# Side-chain swaps in a minibinder against a Micromonospora sonchi protein

The surface covered by the binder combined an exposed strand edge, hydrophobic patches rich in aromatic residues, and several arginines. It belonged to a putative restriction endonuclease domain-containing protein from Micromonospora sonchi, and the binder was an 85-residue miniprotein. All structures and effects described here were computed from predicted complexes, assessed at the interface, and none was measured.

Target sequence: MRQQRADYTLEDLLALPDDAPRVELVDGVIQVTPSPTLGHQDISSLLWLWLWLRSHAPAHLRATQAVGVGLSHNTSRQPDVVLCRAGLPSDRSRLRPTDVVLAVEVVSPGTRRVDRFAKPGEYAAAGIPFYWRSSRTPCTCTRTASETGSGRAVSGSTSWSSTARS

Starting binder: MLDKEFYEFLKENDLDFEASFSGRDKDGNLIIKILTLDKDGNIKLFIVEITGEDEELKKEKDITKEEFLEIIEKKFKIVLEEIEQ

A model of the two together, with the target as the first chain:
Amino acid sequence: MRQQRADYTLEDLLALPDDAPRVELVDGVIQVTPSPTLGHQDISSLLWLWLWLRSHAPAHLRATQAVGVGLSHNTSRQPDVVLCRAGLPSDRSRLRPTDVVLAVEVVSPGTRRVDRFAKPGEYAAAGIPFYWRSSRTPCTCTRTASETGSGRAVSGSTSWSSTARS
Amino acid sequence: MLDKEFYEFLKENDLDFEASFSGRDKDGNLIIKILTLDKDGNIKLFIVEITGEDEELKKEKDITKEEFLEIIEKKFKIVLEEIEQ
């Protein structure tokens, strides 16, 4: 229904109302991003915490979360964590690639390797030298030995889900 | 920044991990190196060439933990030095 245009630009994103849903822009097409799960947010926070507090990043860099990055005139991404230049104006809602050293995205464990090269390529073509992806296996979800063949994922969920209902 | 401590941080939190970094070859083609670490400790290196809109996998191989850490530390340090300019 709302997929009638493919010529949106970064300037069009700036015109969105303050209460608009979070969106990305991919080759002129606006894409609404779903609300993240708690597990997604946990991983994002762990990686932000690592970068900000434990990595010993140089003082001219800072880690932040969920800020847009304009990769080209018609493509903007919103990575989960960014390592960028310190001292940028605090009212910035979008970063330039020259301000960004690293973009980090948290992916779903079941789906996110199908485009392994395209996302790194987008960031690289924009001049952003590092791109990370990470995911987590659900807690205590070590595959148990009850599997045979291609059915091996059926049992072995955690104890609270080992009653096998979902 | 990215070192043995980071590797242990990933393992402690059951995170798999992929790091990509890029450069250009002598013809101006974008070369992307992708390092992957799964939760079982398996580590792979992919080398991808971007020419225009085409993506070509040039290499895929298993690498050791020591190789992984060396690559991550060295490359990140070089990029940080370039950005200081």

In the starting model, the binder's first strand paired with the target backbone from Tyr131 to Ser135. Its first helix lay against target Leu46 and Trp50, its sheet covered Phe117, and its second helix reached Val101 and Phe130. Each variant was compared with the parent, the best design up to that point.

## 1. Serine 20 to threonine

Swapping serine 20 to threonine left predicted affinity about the same, and the parent was kept. In the binder's first strand, either residue touched target Pro120 and Tyr131 and made a backbone hydrogen bond with Tyr131. That bond needs no particular side chain, and the added methyl group found no new partner.

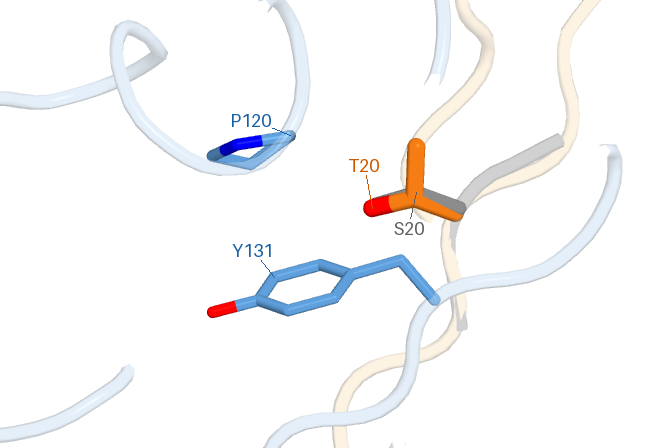
Serine 20 to threonine beside Pro120 and Tyr131, with the old side chain gray, the new one orange and target residues blue. Here and below, any dashes link polar atoms that lie close in one sampled model; the discussion ignores those that don't recur across predictions.

## 2. Glutamate 18 to aspartate

The variant with glutamate 18 to aspartate ranked better and became the parent. Glu18, in the first strand, had formed salt bridges with target Arg113, Arg116 and Arg133. Asp18 paired with Arg112 and Arg116 and kept the backbone bond to Arg133. Elsewhere, binder Asp16 gained contact with target Arg112, and binder Met1 and Asp3 with target Arg54. The shorter acid may have suited the arginine cluster by holding the same charge on a less flexible side chain.

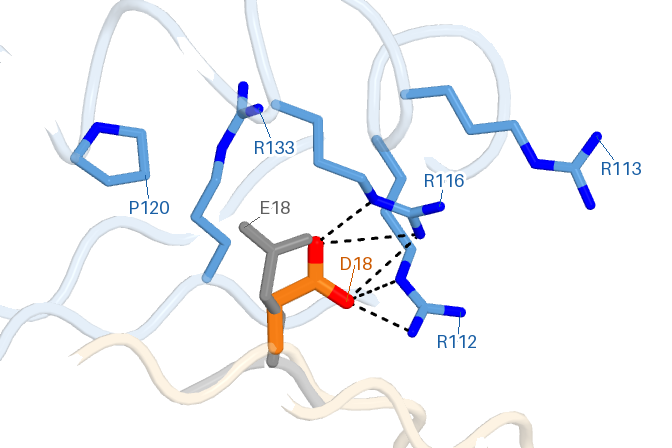
Glutamate 18 to aspartate among target Arg112, Arg113, Arg116 and Arg133.

## 3. Phenylalanine 46 to tyrosine

Changing phenylalanine 46 to tyrosine made no clear difference to the ranking, so the parent stayed. Both rings rested on target Phe117 from the binder's third strand, and the new hydroxyl made no hydrogen bond to the target.

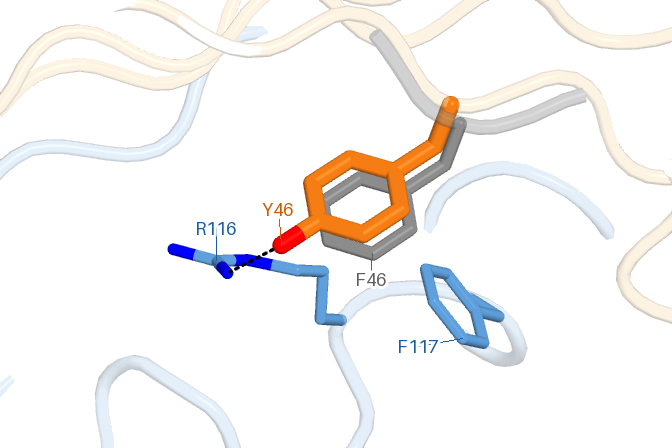
Phenylalanine 46 to tyrosine near target Arg116 and Phe117.

## 4. Aspartate 38 to alanine

With aspartate 38 to alanine, the binder was less likely to bind, by the model, and the swap was dropped. Asp38, in the second strand, had only grazed target Arg112, while alanine made no lasting contact. Binder Met1 and Asp3 also lost target Arg54. So faint a contact explained little by itself, but a negative charge near the arginines may have helped at longer range.

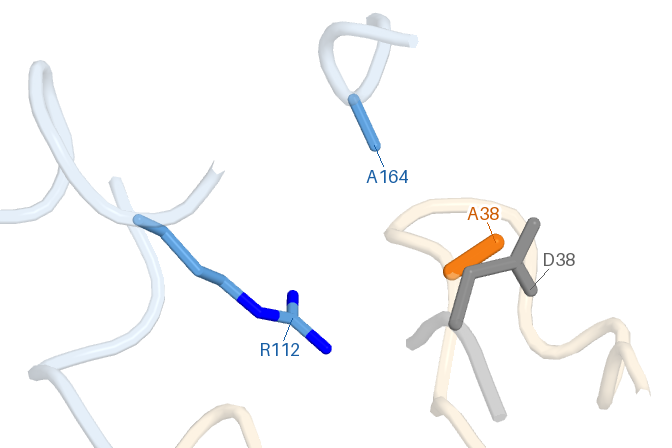
Aspartate 38 to alanine with target Arg112 and Ala164.

## 5. Threonine 36 to tryptophan

Threonine 36 to tryptophan ranked level with the parent and was not retained. Thr36, in the second strand, had lain against target Arg116, and the indole reached Arg112 as well. Meanwhile binder Asp18 traded its salt bridge with Arg116 for one with Arg133. Aromatic rings can pack well against arginine, but here the extra bulk seemed only to redistribute contacts.

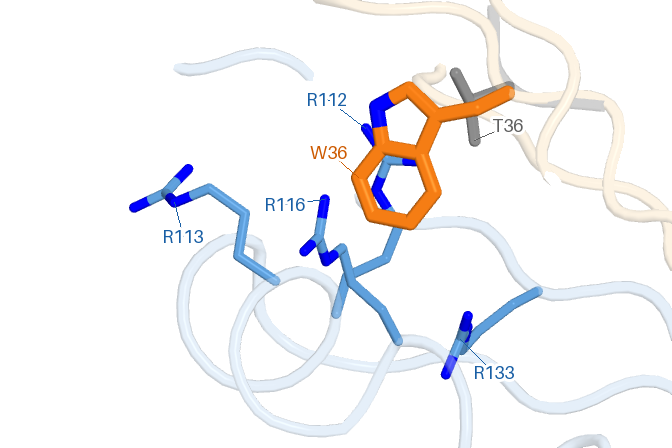
Threonine 36 to tryptophan beside target Arg112, Arg113, Arg116 and Arg133.

## 6. Phenylalanine 46 to leucine

Predicted affinity held steady after swapping phenylalanine 46 to leucine, and the parent was unchanged. Leucine met target Phe117 as the ring had. Together with the tyrosine variant, this suggested that hydrophobic contact here did not have to be aromatic. The ranking also withstood loss of the backbone bond between binder Ser22 and target Pro129.

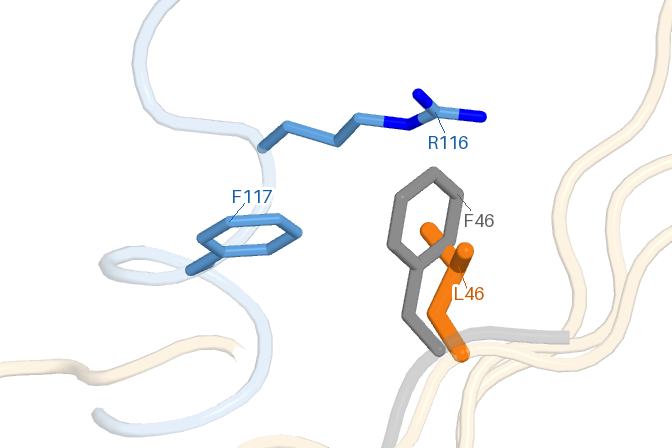
Phenylalanine 46 to leucine near target Arg116 and Phe117.

## 7. Aspartate 3 to glycine and phenylalanine 6 to aspartate

Combining aspartate 3 to glycine with phenylalanine 6 to aspartate gave a binder expected to be weaker, and neither swap was kept. Glycine removed the N-terminal loop's salt bridge to target Arg54. Phe6, in the first helix, had packed against target Trp50 and Trp132. Asp6 hydrogen-bonded to Trp50 and paired with Arg54, but lost Trp132. Placing a charge on this hydrophobic patch was plausibly costly, although the two swaps were not separated.

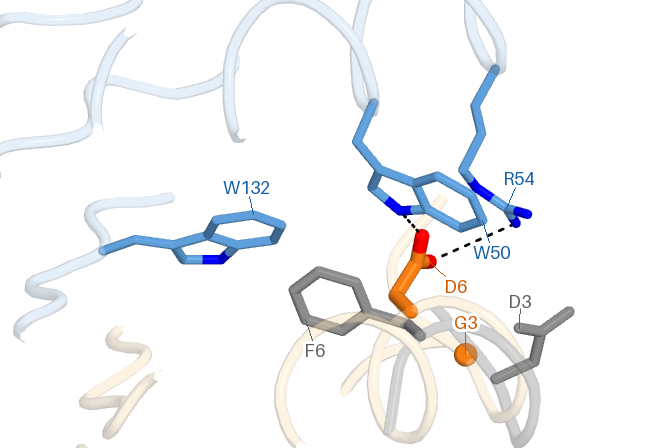
Phenylalanine 6 to aspartate and aspartate 3 to glycine, with target Trp50, Arg54 and Trp132.

## 8. Phenylalanine 9 to methionine

The swap of phenylalanine 9 to methionine ranked neither better nor worse, and the parent stood. From the first helix, methionine covered target Leu46 and Trp50 just as phenylalanine had. A flexible nonpolar chain apparently served as well as a ring.

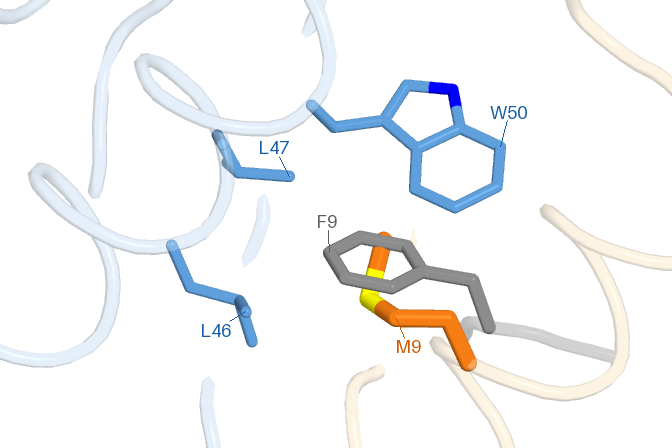
Phenylalanine 9 to methionine against target Leu46, Leu47 and Trp50.

## 9. Phenylalanine 6 to leucine

For phenylalanine 6 to leucine, binding was about as likely as before, by the model, and the swap was not adopted. Leucine preserved the contacts with target Trp50 and Trp132. Binder Asp3 lost its salt bridge to target Arg54 without evident cost, which suggested that variant 7 had suffered more from the aspartate at position 6 than from losing that bridge.

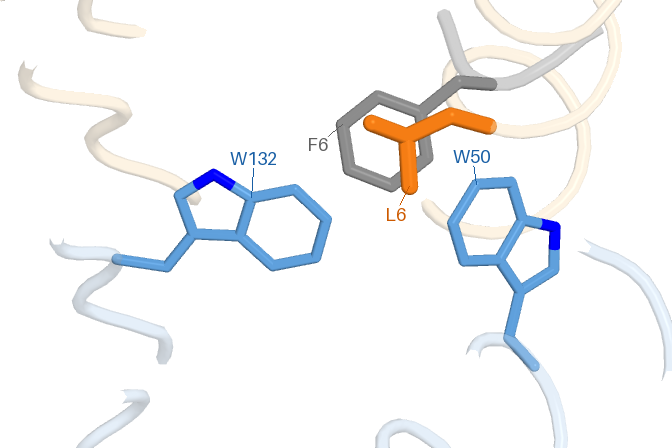
Phenylalanine 6 to leucine against target Trp50 and Trp132.

## 10. Methionine 1 to aspartate and serine 20 to threonine

When methionine 1 to aspartate was paired with serine 20 to threonine, predicted affinity fell sharply, and the variant was discarded. Met1 had rested on target Arg54 and Pro58, whereas Asp1 had no stable partner. Thr20 kept the Pro120 contact and the backbone bond to Tyr131, and also packed against that tyrosine. The whole binder shifted, its Leu2 moving from target Trp132 to Trp50. Because Thr20 alone had been neutral in an earlier parent, the loss of the nonpolar methionine was the likelier cause.

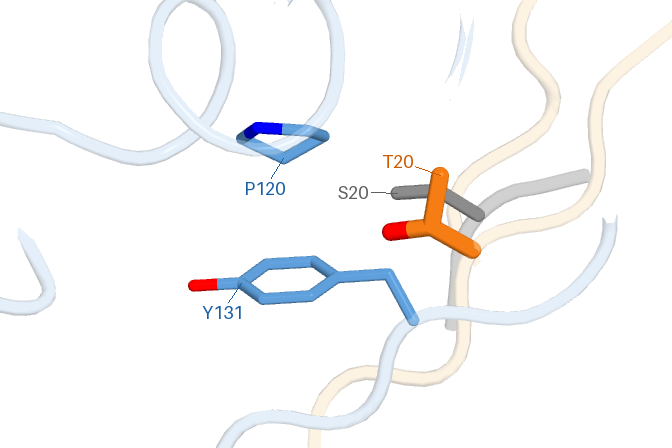
Serine 20 to threonine beside target Pro120 and Tyr131.

## 11. Aspartate 38 to asparagine and leucine 57 to phenylalanine

Aspartate 38 to asparagine, together with leucine 57 to phenylalanine, ranked far worse, so the parent remained. Asn38 lost the faint contact with target Arg112. In the fourth strand, Leu57 had touched target Phe117, but the larger Phe57 made no consistent contact. Removing the charge at position 38 echoed variant 4, and the ring may have fitted poorly, but neither share of the loss could be established.

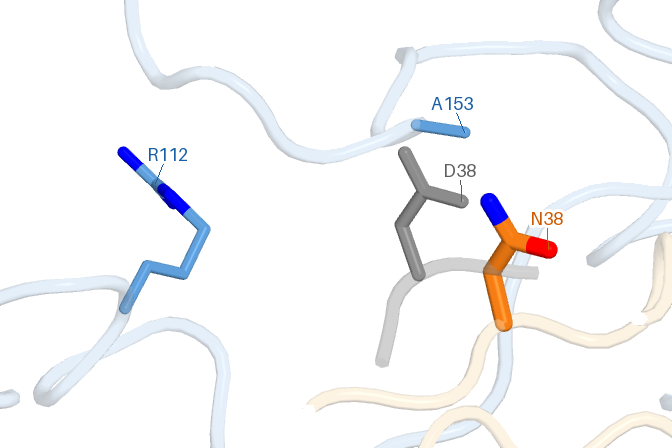
Aspartate 38 to asparagine with target Arg112 and Ala153.

## 12. Phenylalanine 17 to leucine

Predicted affinity rose with phenylalanine 17 to leucine, and this variant became the parent. Both residues, in the first strand, packed against target Trp132 and made a backbone hydrogen bond to Arg112. The contacts did not explain the gain, since the only difference was that binder Thr36 left target Arg116. The smaller side chain may simply have fitted more easily beside the tryptophan.

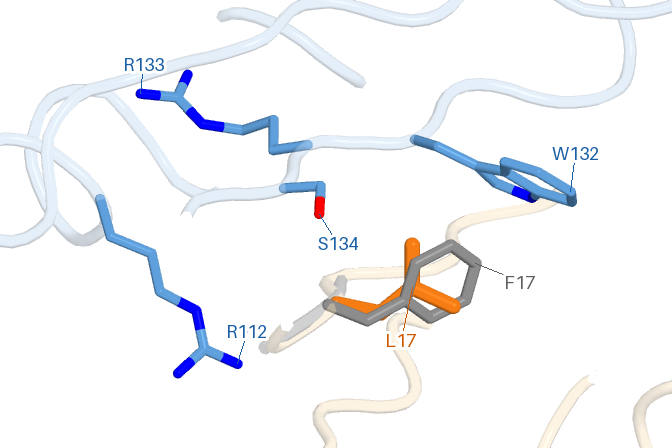
Phenylalanine 17 to leucine near target Arg112, Trp132, Arg133 and Ser134.

## 13. Leucine 2 to valine and isoleucine 83 to tryptophan

The variant carrying leucine 2 to valine and isoleucine 83 to tryptophan was expected to be a stronger binder, and both swaps were carried forward. Val2 kept the N-terminal loop's contact with target Trp132. Near the end of the second helix, Ile83 had touched target Arg85 and Val101. Trp83 lost a backbone hydrogen bond to Arg85 but spread over Leu61, Asp99 and Val100 as well. Binder Met1 also gained target Leu83. The indole's broader coverage offered a plausible explanation, though neither swap was tested alone.

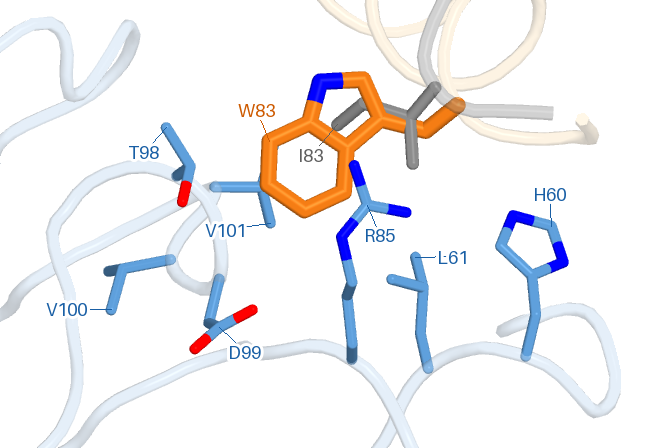
Isoleucine 83 to tryptophan among target Leu61, Arg85, Asp99, Val100 and Val101.

## 14. Glutamate 53 to aspartate

The ranking was essentially unmoved by glutamate 53 to aspartate, and the parent was retained. Neither acid in this binder loop held any contact with the target, so shortening the side chain had little to act on.

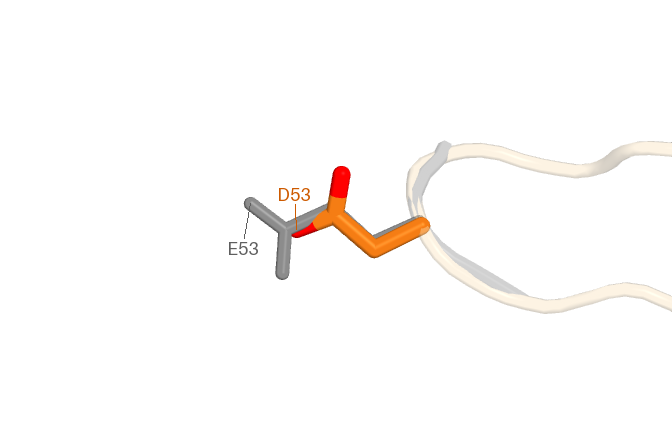
Glutamate 53 to aspartate, with no target residue close enough to be drawn.

## 15. Isoleucine 34 to threonine

Swapping isoleucine 34 to threonine gave a binder predicted to be about as strong as the parent, which was kept. Ile34, in the second strand, had packed against target Arg116 and Phe117, while threonine only brushed Phe117. That packing appeared dispensable, perhaps because binder Phe46, Val48 and Leu57 also covered the ring.

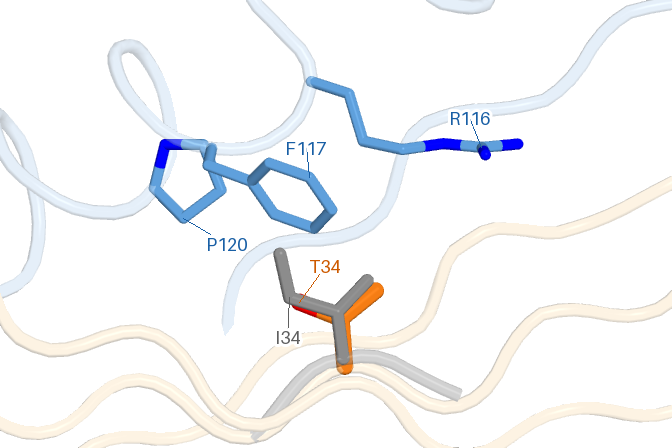
Isoleucine 34 to threonine near target Arg116, Phe117 and Pro120.

## 16. Isoleucine 34 to tryptophan

Isoleucine 34 to tryptophan made binding much less likely, by the model, and was rejected. The indole kept target Arg116 and Phe117 and added Pro120, Tyr131 and Arg133. However, binder Asp18 lost its salt bridge to Arg116, binder Ser20 left Pro120, and binder Leu37 lost its backbone bond to Arg112. Since the smaller threonine had been tolerated, crowding beside the paired strands was the likely problem.

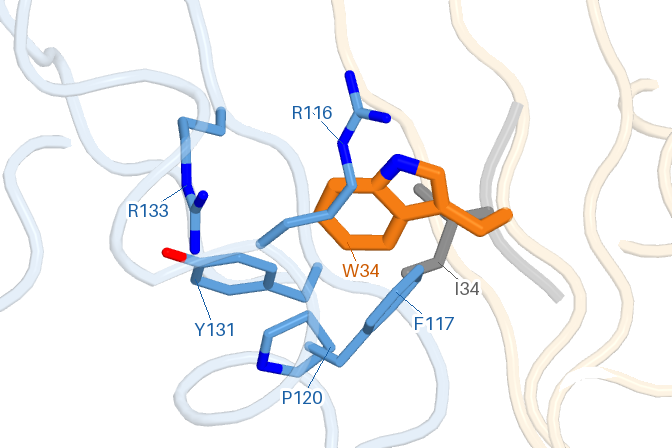
Isoleucine 34 to tryptophan among target Arg116, Phe117, Pro120, Tyr131 and Arg133.

## 17. Glutamate 70 to asparagine

With glutamate 70 to asparagine, predicted affinity was much the same, and the parent stayed. Neither residue engaged the target from this part of the second helix, consistent with a charge that mattered little to the interface.

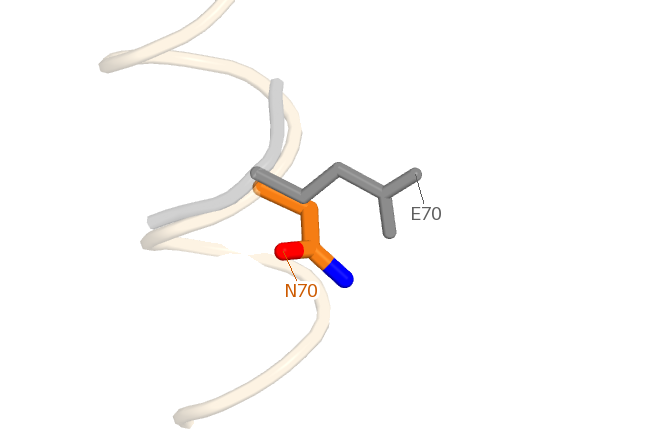
Glutamate 70 to asparagine, with no target residue near enough to be drawn.

## The resulting design and the target's preferences

The best design was variant 13, which carried Val2, Leu17, Asp18 and Trp83. It ranked far better than the start, and its interface was predicted with confidence.

Final binder: MVDKEFYEFLKENDLDLDASFSGRDKDGNLIIKILTLDKDGNIKLFIVEITGEDEELKKEKDITKEEFLEIIEKKFKIVLEEWEQ

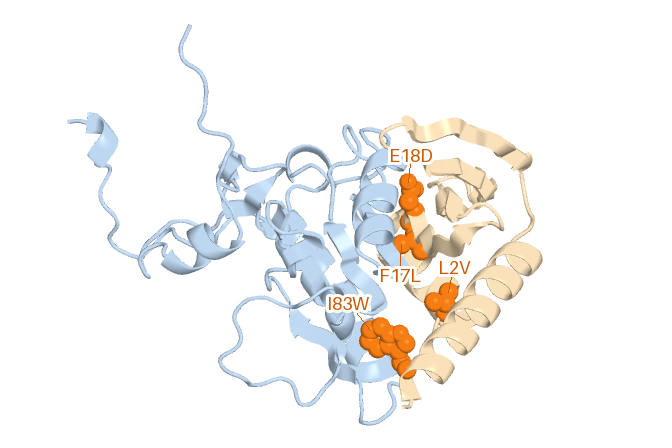
The final complex, with the target pale blue, the binder pale orange and side chains that differ from the start as orange spheres.

The predictions favored a binder whose residues 16 to 22 paired with the target's strand edge, with acids facing the arginines around target Arg112 and Arg116. Aspartate was preferred to glutamate at binder position 18. Both variants that neutralized Asp38 ranked worse, and in the final model it formed salt bridges with target Arg112 and Arg113.

Against target Leu46, Trp50 and Trp132, the model favored nonpolar side chains at binder positions 6, 9 and 17. Rings were optional at 6 and 9, and leucine outranked phenylalanine at 17. Target Phe117 likewise accepted leucine or an aromatic residue at binder position 46. Tryptophan at binder position 83, tested only alongside Val2, appeared to suit the patch around target Leu61 and Val101.

The predictions argued against bulk at binder position 34 and, less directly because these came in paired swaps, against acids at 1 and 6 and phenylalanine at 57. Added contact was no guarantee of higher predicted affinity, especially where it displaced the polar interactions beside the paired strands.